A phenylalanine lies near the middle of this site on serine O-acetyltransferase from Clostridium perfringens, its ring offered by a loop, with a tyrosine to one side and a glutamine to the other. The binder was a nanobody of 112 residues. Every structure and binding effect described here was computed, and none was measured.

Target sequence: MSAYKLYRLSRYFYEKNIVVISKILVKLNKVINNCYIPYTAEIGVGTEFAYGGIGVVIHDKSIIGENCIIGQGITIGGRGIHGGPPIIGNNVFIGAGSRLIGDFKIGDFAQIGVNSVVIKEVPEYSVVAGIPARIIKRLDKYEN

Starting nanobody: EVQLVESGGGLVQAGGSLRLSCVASGIDFDEDFAAWYRQPPGNERDWVATIAEDIEKYADSVKGRFTVSRDNAKNTLYLQMNSLEPEDTATYYCWDNEALIWGQGTLVTVSS

This is the structural model for those sequences.
């Protein structure tokens, strides 16, 4: 059973106030798919996890939009007193191994390069990469 | 040097089909994102399709008509374009999220 399907089922029981089952399903997802996707996270329809979500850790308060692709081994988290986690828009593609940490927004169609550490807002259609991540390109503009 | 080279563009009648190819050299296409974008004449670049492993995502304007695929043995990304319309006229670019580069583009012209 896929990481997303187990998450959806855990969310369903959470919304029905059967939290014990939700907790079991999150633990089952950890065992079967090697990921932590809490039932409290809001994850939009069509968002998928590459390699079945191996190594993904998602913050309890995460909001992730629709039709995203979440790379393996990523972390979405808070940054202590700086807050978080980030709010992630629609059609965001997150490269493997990246860390998205803090209180900011990631705009629609943004792309996060592999092994990036994102601690600031990412505008829509922007490519960010690096440690710390910086804007590299705009995907919607012509450049050579 | 890392390069992406697109090919397969050309002139085609509305309703026709084309298959675009993007061959990578100097880097392997990996399990991360590879994508097709297109830039219509005089317009900004639009997202077309993305593939990561077996995950495929498509822009609404091309769903059901275009198919993205990848052959790792040939280090090649493909875009099969069916039921082409004049609005599909654009330069099509290959994108790799690991290398963070574009190819040079291949022009597709769809005539009425």

Numbering runs sequentially along each chain and follows no antibody scheme. In the starting model, the nanobody's CDR1 and CDR2 loops lay over the target's Tyr51, Ile69 and Phe93, while CDR3 and part of the framework met the target's Gln111 and Leu139. Each variant was built on the running best and compared with it.

The first swap was glutamate 31 to aspartate, in CDR1, where the glutamate lay against the target's Tyr51 and hydrogen-bonded to it. The prediction came out about level, so the starting design stayed. Aspartate kept both interactions, suggesting that a shorter acid could reach the tyrosine just as well.

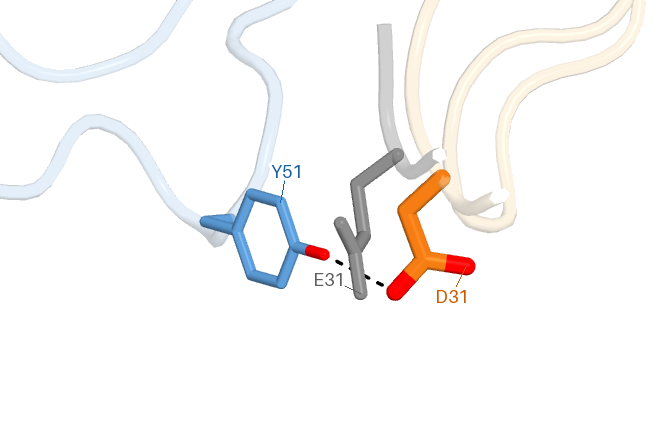
Glutamate 31 to aspartate beside the target's Tyr51, with the old side chain gray, the new one orange and target residues blue. Each close-up shows one of several predicted models, with close polar atoms joined by dashes; only those that persist from model to model count as bonds in the text.

In CDR2, alanine 52 to valine enlarged a side chain that rested on the target's Ile69. This variant finished roughly even and was not kept. Valine met the same isoleucine, and its extra carbons found no new partner.

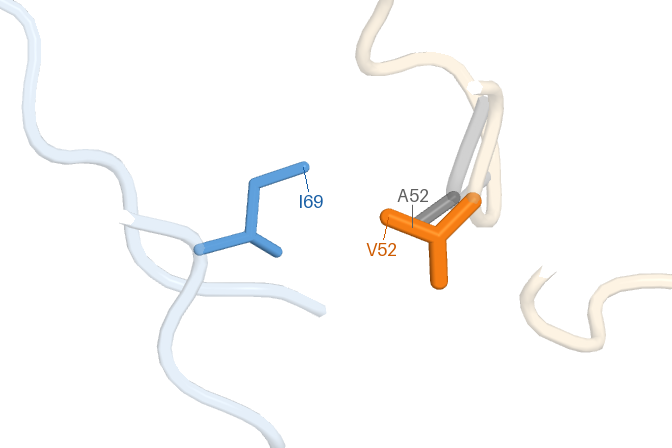
Alanine 52 to valine, next to the target's Ile69.

Isoleucine 55 to leucine altered a CDR2 residue that sat against the target's Glu48, Ala50 and Ile69. It came out behind in the prediction. Leucine reached the target's Phe49 but let go of Ile69, and despite some new packing elsewhere, the binder's Arg45 lost a backbone hydrogen bond to the target's Asp140. The two side chains are equally large, so isoleucine's branch near the backbone probably fitted this surface better.

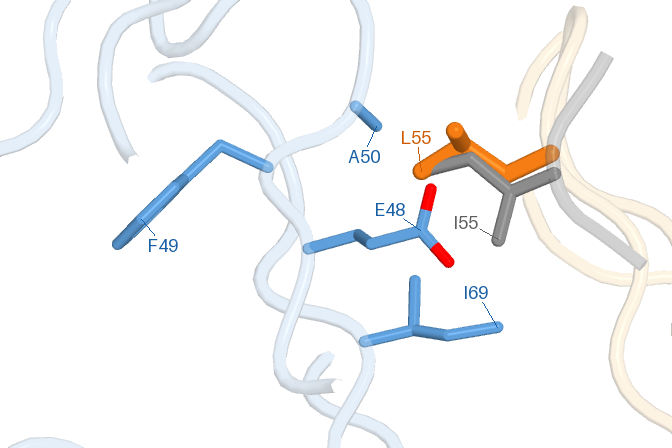
Isoleucine 55 to leucine among the target's Glu48, Phe49, Ala50 and Ile69.

One variant combined glutamate 31 to valine, aspartate 32 to phenylalanine, isoleucine 55 to arginine and leucine 100 to glutamate. Glu31 and Ile55 had the contacts just described, while Asp32 grazed the target's Val114 and Leu100, in CDR3, brushed Gly113, Val127, Ala129 and Lys137. The prediction put it far behind. No reliable pose emerged. Placing charges where two hydrophobic residues had been may have hurt, but no single swap could be blamed.

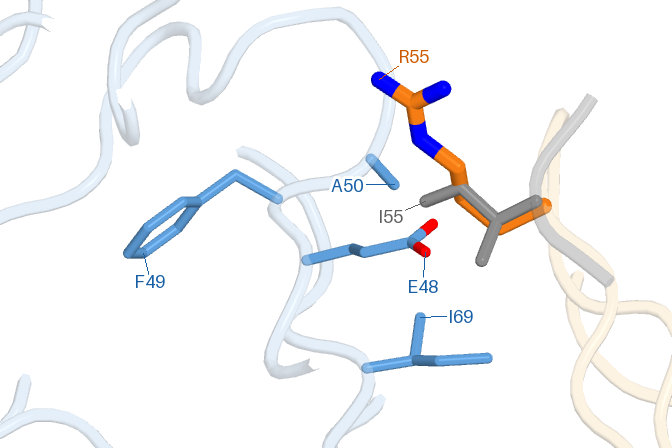
Isoleucine 55 to arginine, with the target's Glu48, Phe49, Ala50 and Ile69.

Asparagine 97 to threonine changed a CDR3 residue that only skimmed the target's Gly95 and the stretch from Gln111 to Val114. This one fell behind in the prediction. Threonine settled against the target's Phe93, while the binder's Trp47 lost that ring. Exchanging a large aromatic partner for a small polar one may have been a poor trade.

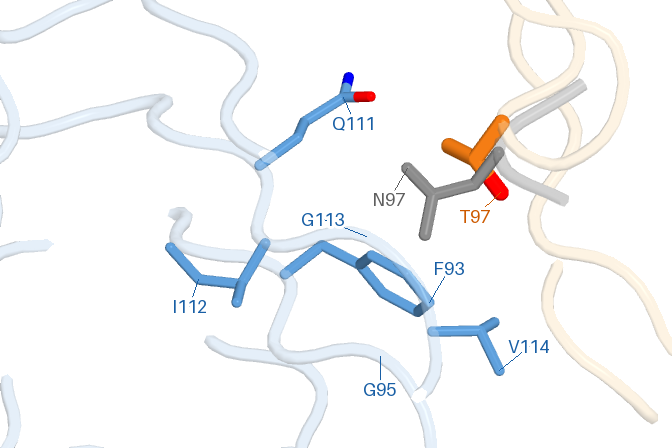
Asparagine 97 to threonine near the target's Phe93, Gly95 and Gln111 to Val114.

Aspartate 32 to threonine, phenylalanine 33 to tyrosine, threonine 50 to leucine and asparagine 97 to histidine came together. The binder's Phe33 had lain on the target's Ile69 and Phe93, and Thr50 on Phe93, whereas Asp32 and Asn97 made only glancing contact. The combination came out far behind in the prediction. Thr32 held no steady contact, Tyr33 met the target's Phe93 and Gln111, Leu50 shifted to Ile69, and His97 lay against Phe93, Gln111 and Gly113, hydrogen-bonding to the glutamine. However, the framework's Tyr37, Arg45 and Trp47 each lost a contact. Crowding around the target's Phe93 was a possible cause, though the swaps could not be separated.

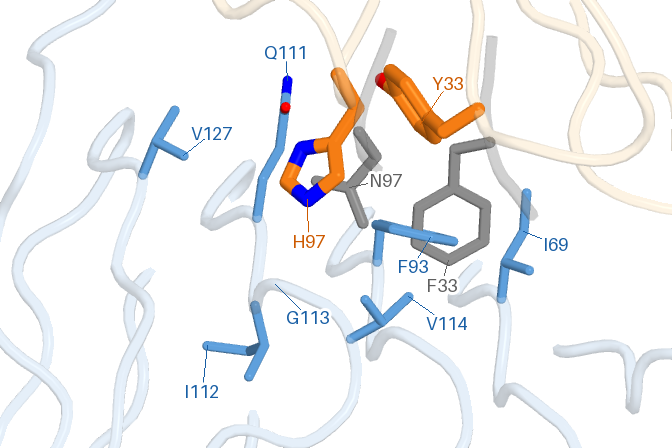
Asparagine 97 to histidine and phenylalanine 33 to tyrosine, around the target's Ile69, Phe93 and Gln111.

Next came glutamate 31 to phenylalanine, aspartate 32 to asparagine, lysine 57 to asparagine and glutamate 98 to aspartate. Glu31 had held the target's Tyr51, and Asp32 and Glu98 had just reached Val114. Lys57, in CDR2, formed a salt bridge with the target's Glu48, hydrogen-bonded to the backbone of Gly46 and lay along Ile69. The variant trailed by a wide margin in the prediction and could not be placed with confidence. Asparagine lacks lysine's charge and reach, a plausible cause that this variant did not isolate.

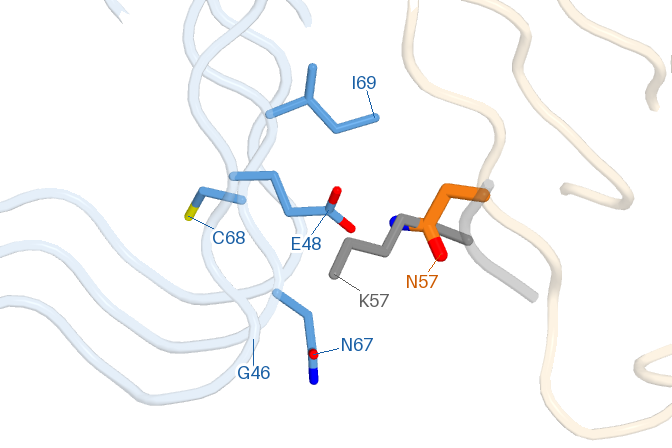
Lysine 57 to asparagine, with the target's Gly46, Glu48, Asn67 and Ile69.

Leucine 100 to aspartate was tried alone, replacing light contacts with the target's Gly113, Val127, Ala129 and Lys137. It too landed far behind in the prediction, without a dependable pose. A carboxylate is costly to strip of water, and this largely nonpolar patch probably offered little in return. The glutamate tried here earlier may have faced the same difficulty.

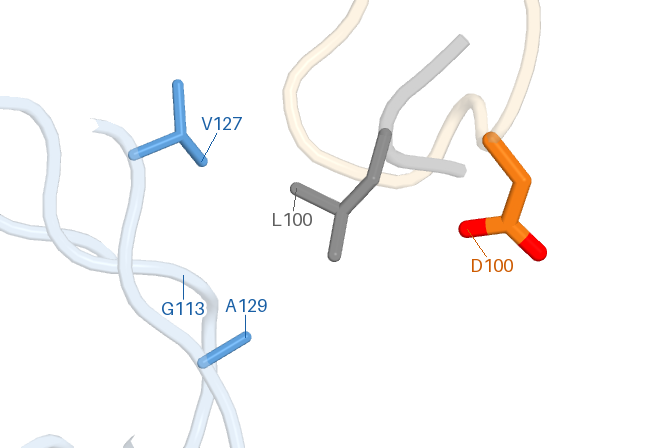
Leucine 100 to aspartate, laid onto the earlier design's pose near the target's Gly113, Val127 and Ala129.

Glutamate 53 to phenylalanine replaced a CDR2 residue whose only partner was the target's Tyr51. The variant came out ahead in the prediction and became the running best. The ring spread across the target's Ala50, Tyr51, Ile69, Gly71, Gln72, Phe93 and Ala96, and the neighboring binder residue, Asp54, gained a hydrogen bond to the backbone of Tyr51. Small residues between aromatic ones can leave a hollow, and filling it apparently outweighed the packing lost by the binder's Glu31 and Tyr37.

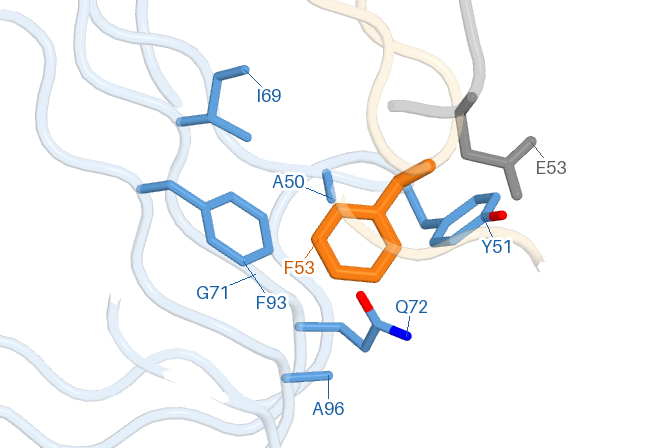
Glutamate 53 to phenylalanine amid the target's Ala50, Tyr51, Ile69, Gly71, Gln72, Phe93 and Ala96.

On that design, asparagine 97 to leucine changed a residue now loosely touching the target's Phe93, Gln111 and Val127. The prediction placed it ahead, and it took over as the running best. Leucine fitted snugly against those same residues. It is close to asparagine in shape but nonpolar, and it extends farther than threonine, which likely let it span the gap between the ring and the valine.

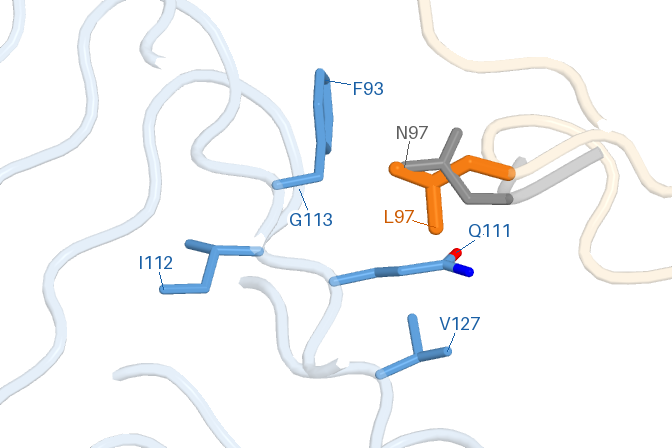
Asparagine 97 to leucine, with the target's Phe93, Gln111 and Val127.

Leucine 100 to proline followed, at a position that by now rested on the target's Ile136. This variant came out behind in the prediction. Proline merely brushed the target's Lys137. The binder's Asp96 and Leu97 gained backbone hydrogen bonds with that lysine, but Trp47 left the target's Phe109 and Phe53 left Ile69. The lost hydrophobic packing seemed to matter more than the new bonds.

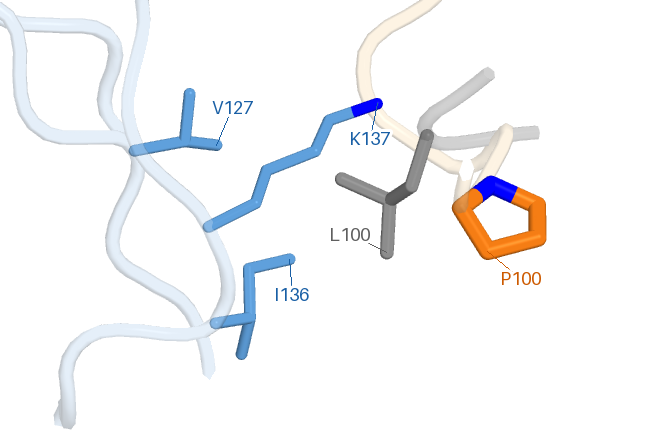
Leucine 100 to proline near the target's Val127, Ile136 and Lys137.

Tryptophan 95 to tyrosine changed a CDR3 residue that hydrogen-bonded to the target's Gln111 and lay against it, Lys137 and Leu139. In the prediction it dropped behind. Tyrosine kept the hydrogen bond but no longer covered Lys137, and the binder's Trp47, Phe53 and Lys57 each lost some packing. The breadth of the indole ring was probably what tyrosine could not replace.

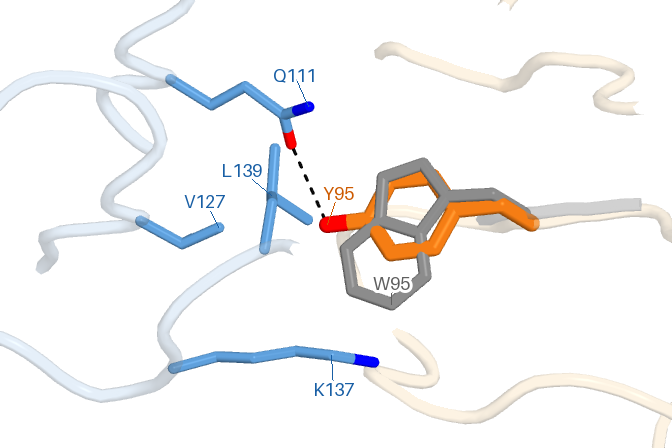
Tryptophan 95 to tyrosine, with the target's Gln111, Val127, Lys137 and Leu139.

Aspartate 54 to proline replaced the CDR2 residue that leaned on the target's Tyr51 and hydrogen-bonded to its backbone. The result was far behind in the prediction. Proline hardly met the tyrosine and the pose shifted, costing the binder contacts with the target's Ile69, Phe109 and Gln111, although Phe53 gained a backbone bond to Tyr51. Proline has no backbone NH and restricts the chain, so it may have reshaped the loop.

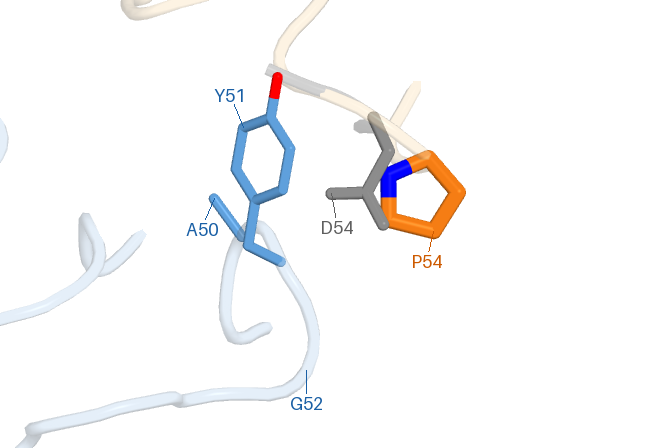
Aspartate 54 to proline beside the target's Ala50, Tyr51 and Gly52.

Another variant joined phenylalanine 29 to leucine, aspartate 30 to serine, phenylalanine 33 to tyrosine and phenylalanine 53 to tyrosine. Phe29 and Asp30 had no lasting target contact, Phe33 now lay on the target's Phe93 and Gln111, and Phe53 filled the hollow beside Tyr51. Together the swaps came out ahead in the prediction, and all were carried into the running best. Leu29 and Ser30 stayed clear of the target, and Tyr33 kept its predecessor's partners. Tyr53 retained its packing except against the target's Ile69 and added a hydrogen bond to the backbone of Ala96. That bond was a reasonable explanation, but the gain belonged to the set.

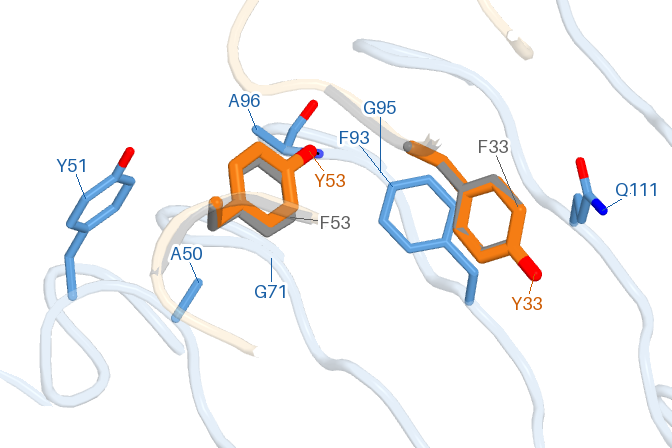
Phenylalanine 53 to tyrosine and phenylalanine 33 to tyrosine, with the target's Tyr51, Phe93, Ala96 and Gln111.

Leucine 100 to proline was then made in this background, where leucine still rested on the target's Ile136. Again the prediction left it behind. Backbone hydrogen bonds formed with the target's Lys137, but the Ile136 contact vanished and the binder's Trp47 once more left the target's Phe109. The repeat supported the inference that this position needed leucine's nonpolar reach.

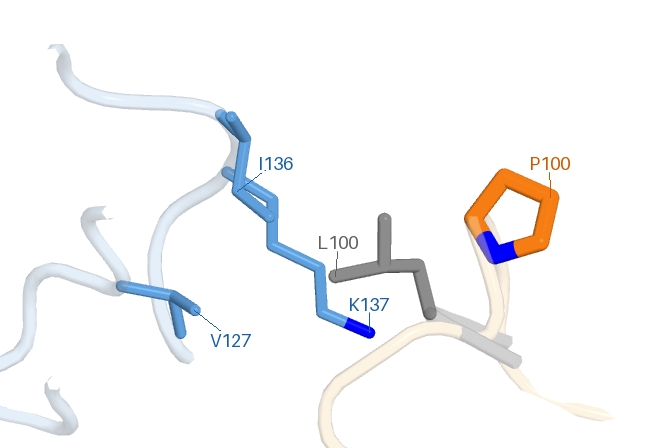
Leucine 100 to proline, with the target's Val127, Ile136 and Lys137.

Leucine 97 to valine shortened the side chain lying against the target's Phe93, Gln111 and Val127. The variant finished behind in the prediction. Valine kept only Gln111. Like the similarly shaped threonine, it was probably too short to span the site, so being hydrophobic was not enough.

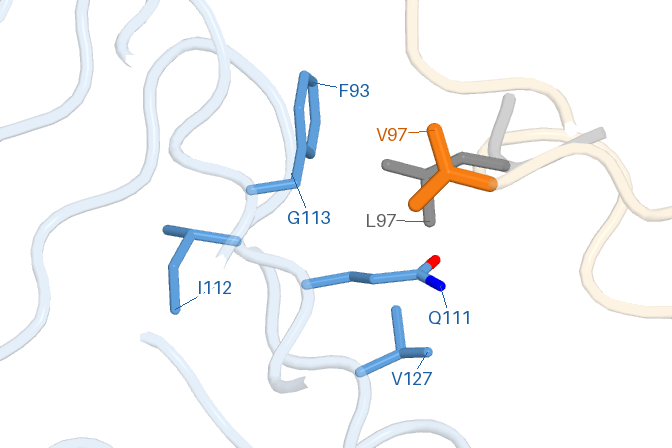
Leucine 97 to valine, with the target's Phe93, Gln111 and Val127.

The best design overall carried Leu29, Ser30, Tyr33, Tyr53 and Leu97. It came out far ahead of the start in the prediction, with a confidently modelled interface.

Final nanobody: EVQLVESGGGLVQAGGSLRLSCVASGIDLSEDYAAWYRQPPGNERDWVATIAYDIEKYADSVKGRFTVSRDNAKNTLYLQMNSLEPEDTATYYCWDLEALIWGQGTLVTVSS

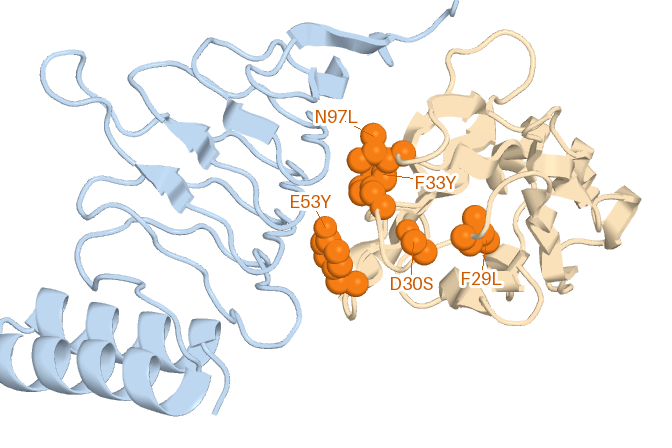
The final complex, with the target pale blue, the binder pale orange and side chains that differ from the start as orange spheres.

For this target, the predictions favored an aromatic ring at binder position 53, between the target's Tyr51 and Phe93, and leucine at 97, spanning Phe93, Gln111 and Val127. They also favored keeping the binder's Trp95 on the target's Gln111 and Lys137, Ile55 on Ile69, Leu100 on Ile136 and Asp54 at the backbone of Tyr51. An aromatic residue at binder position 33 and the salt bridge from Lys57 to the target's Glu48 persisted, though neither was tested alone, while conservative swaps at 31 and 52 made little difference. The predictions argued against an acid at binder position 100, proline at 54 or 100, and smaller side chains at 95 or 97.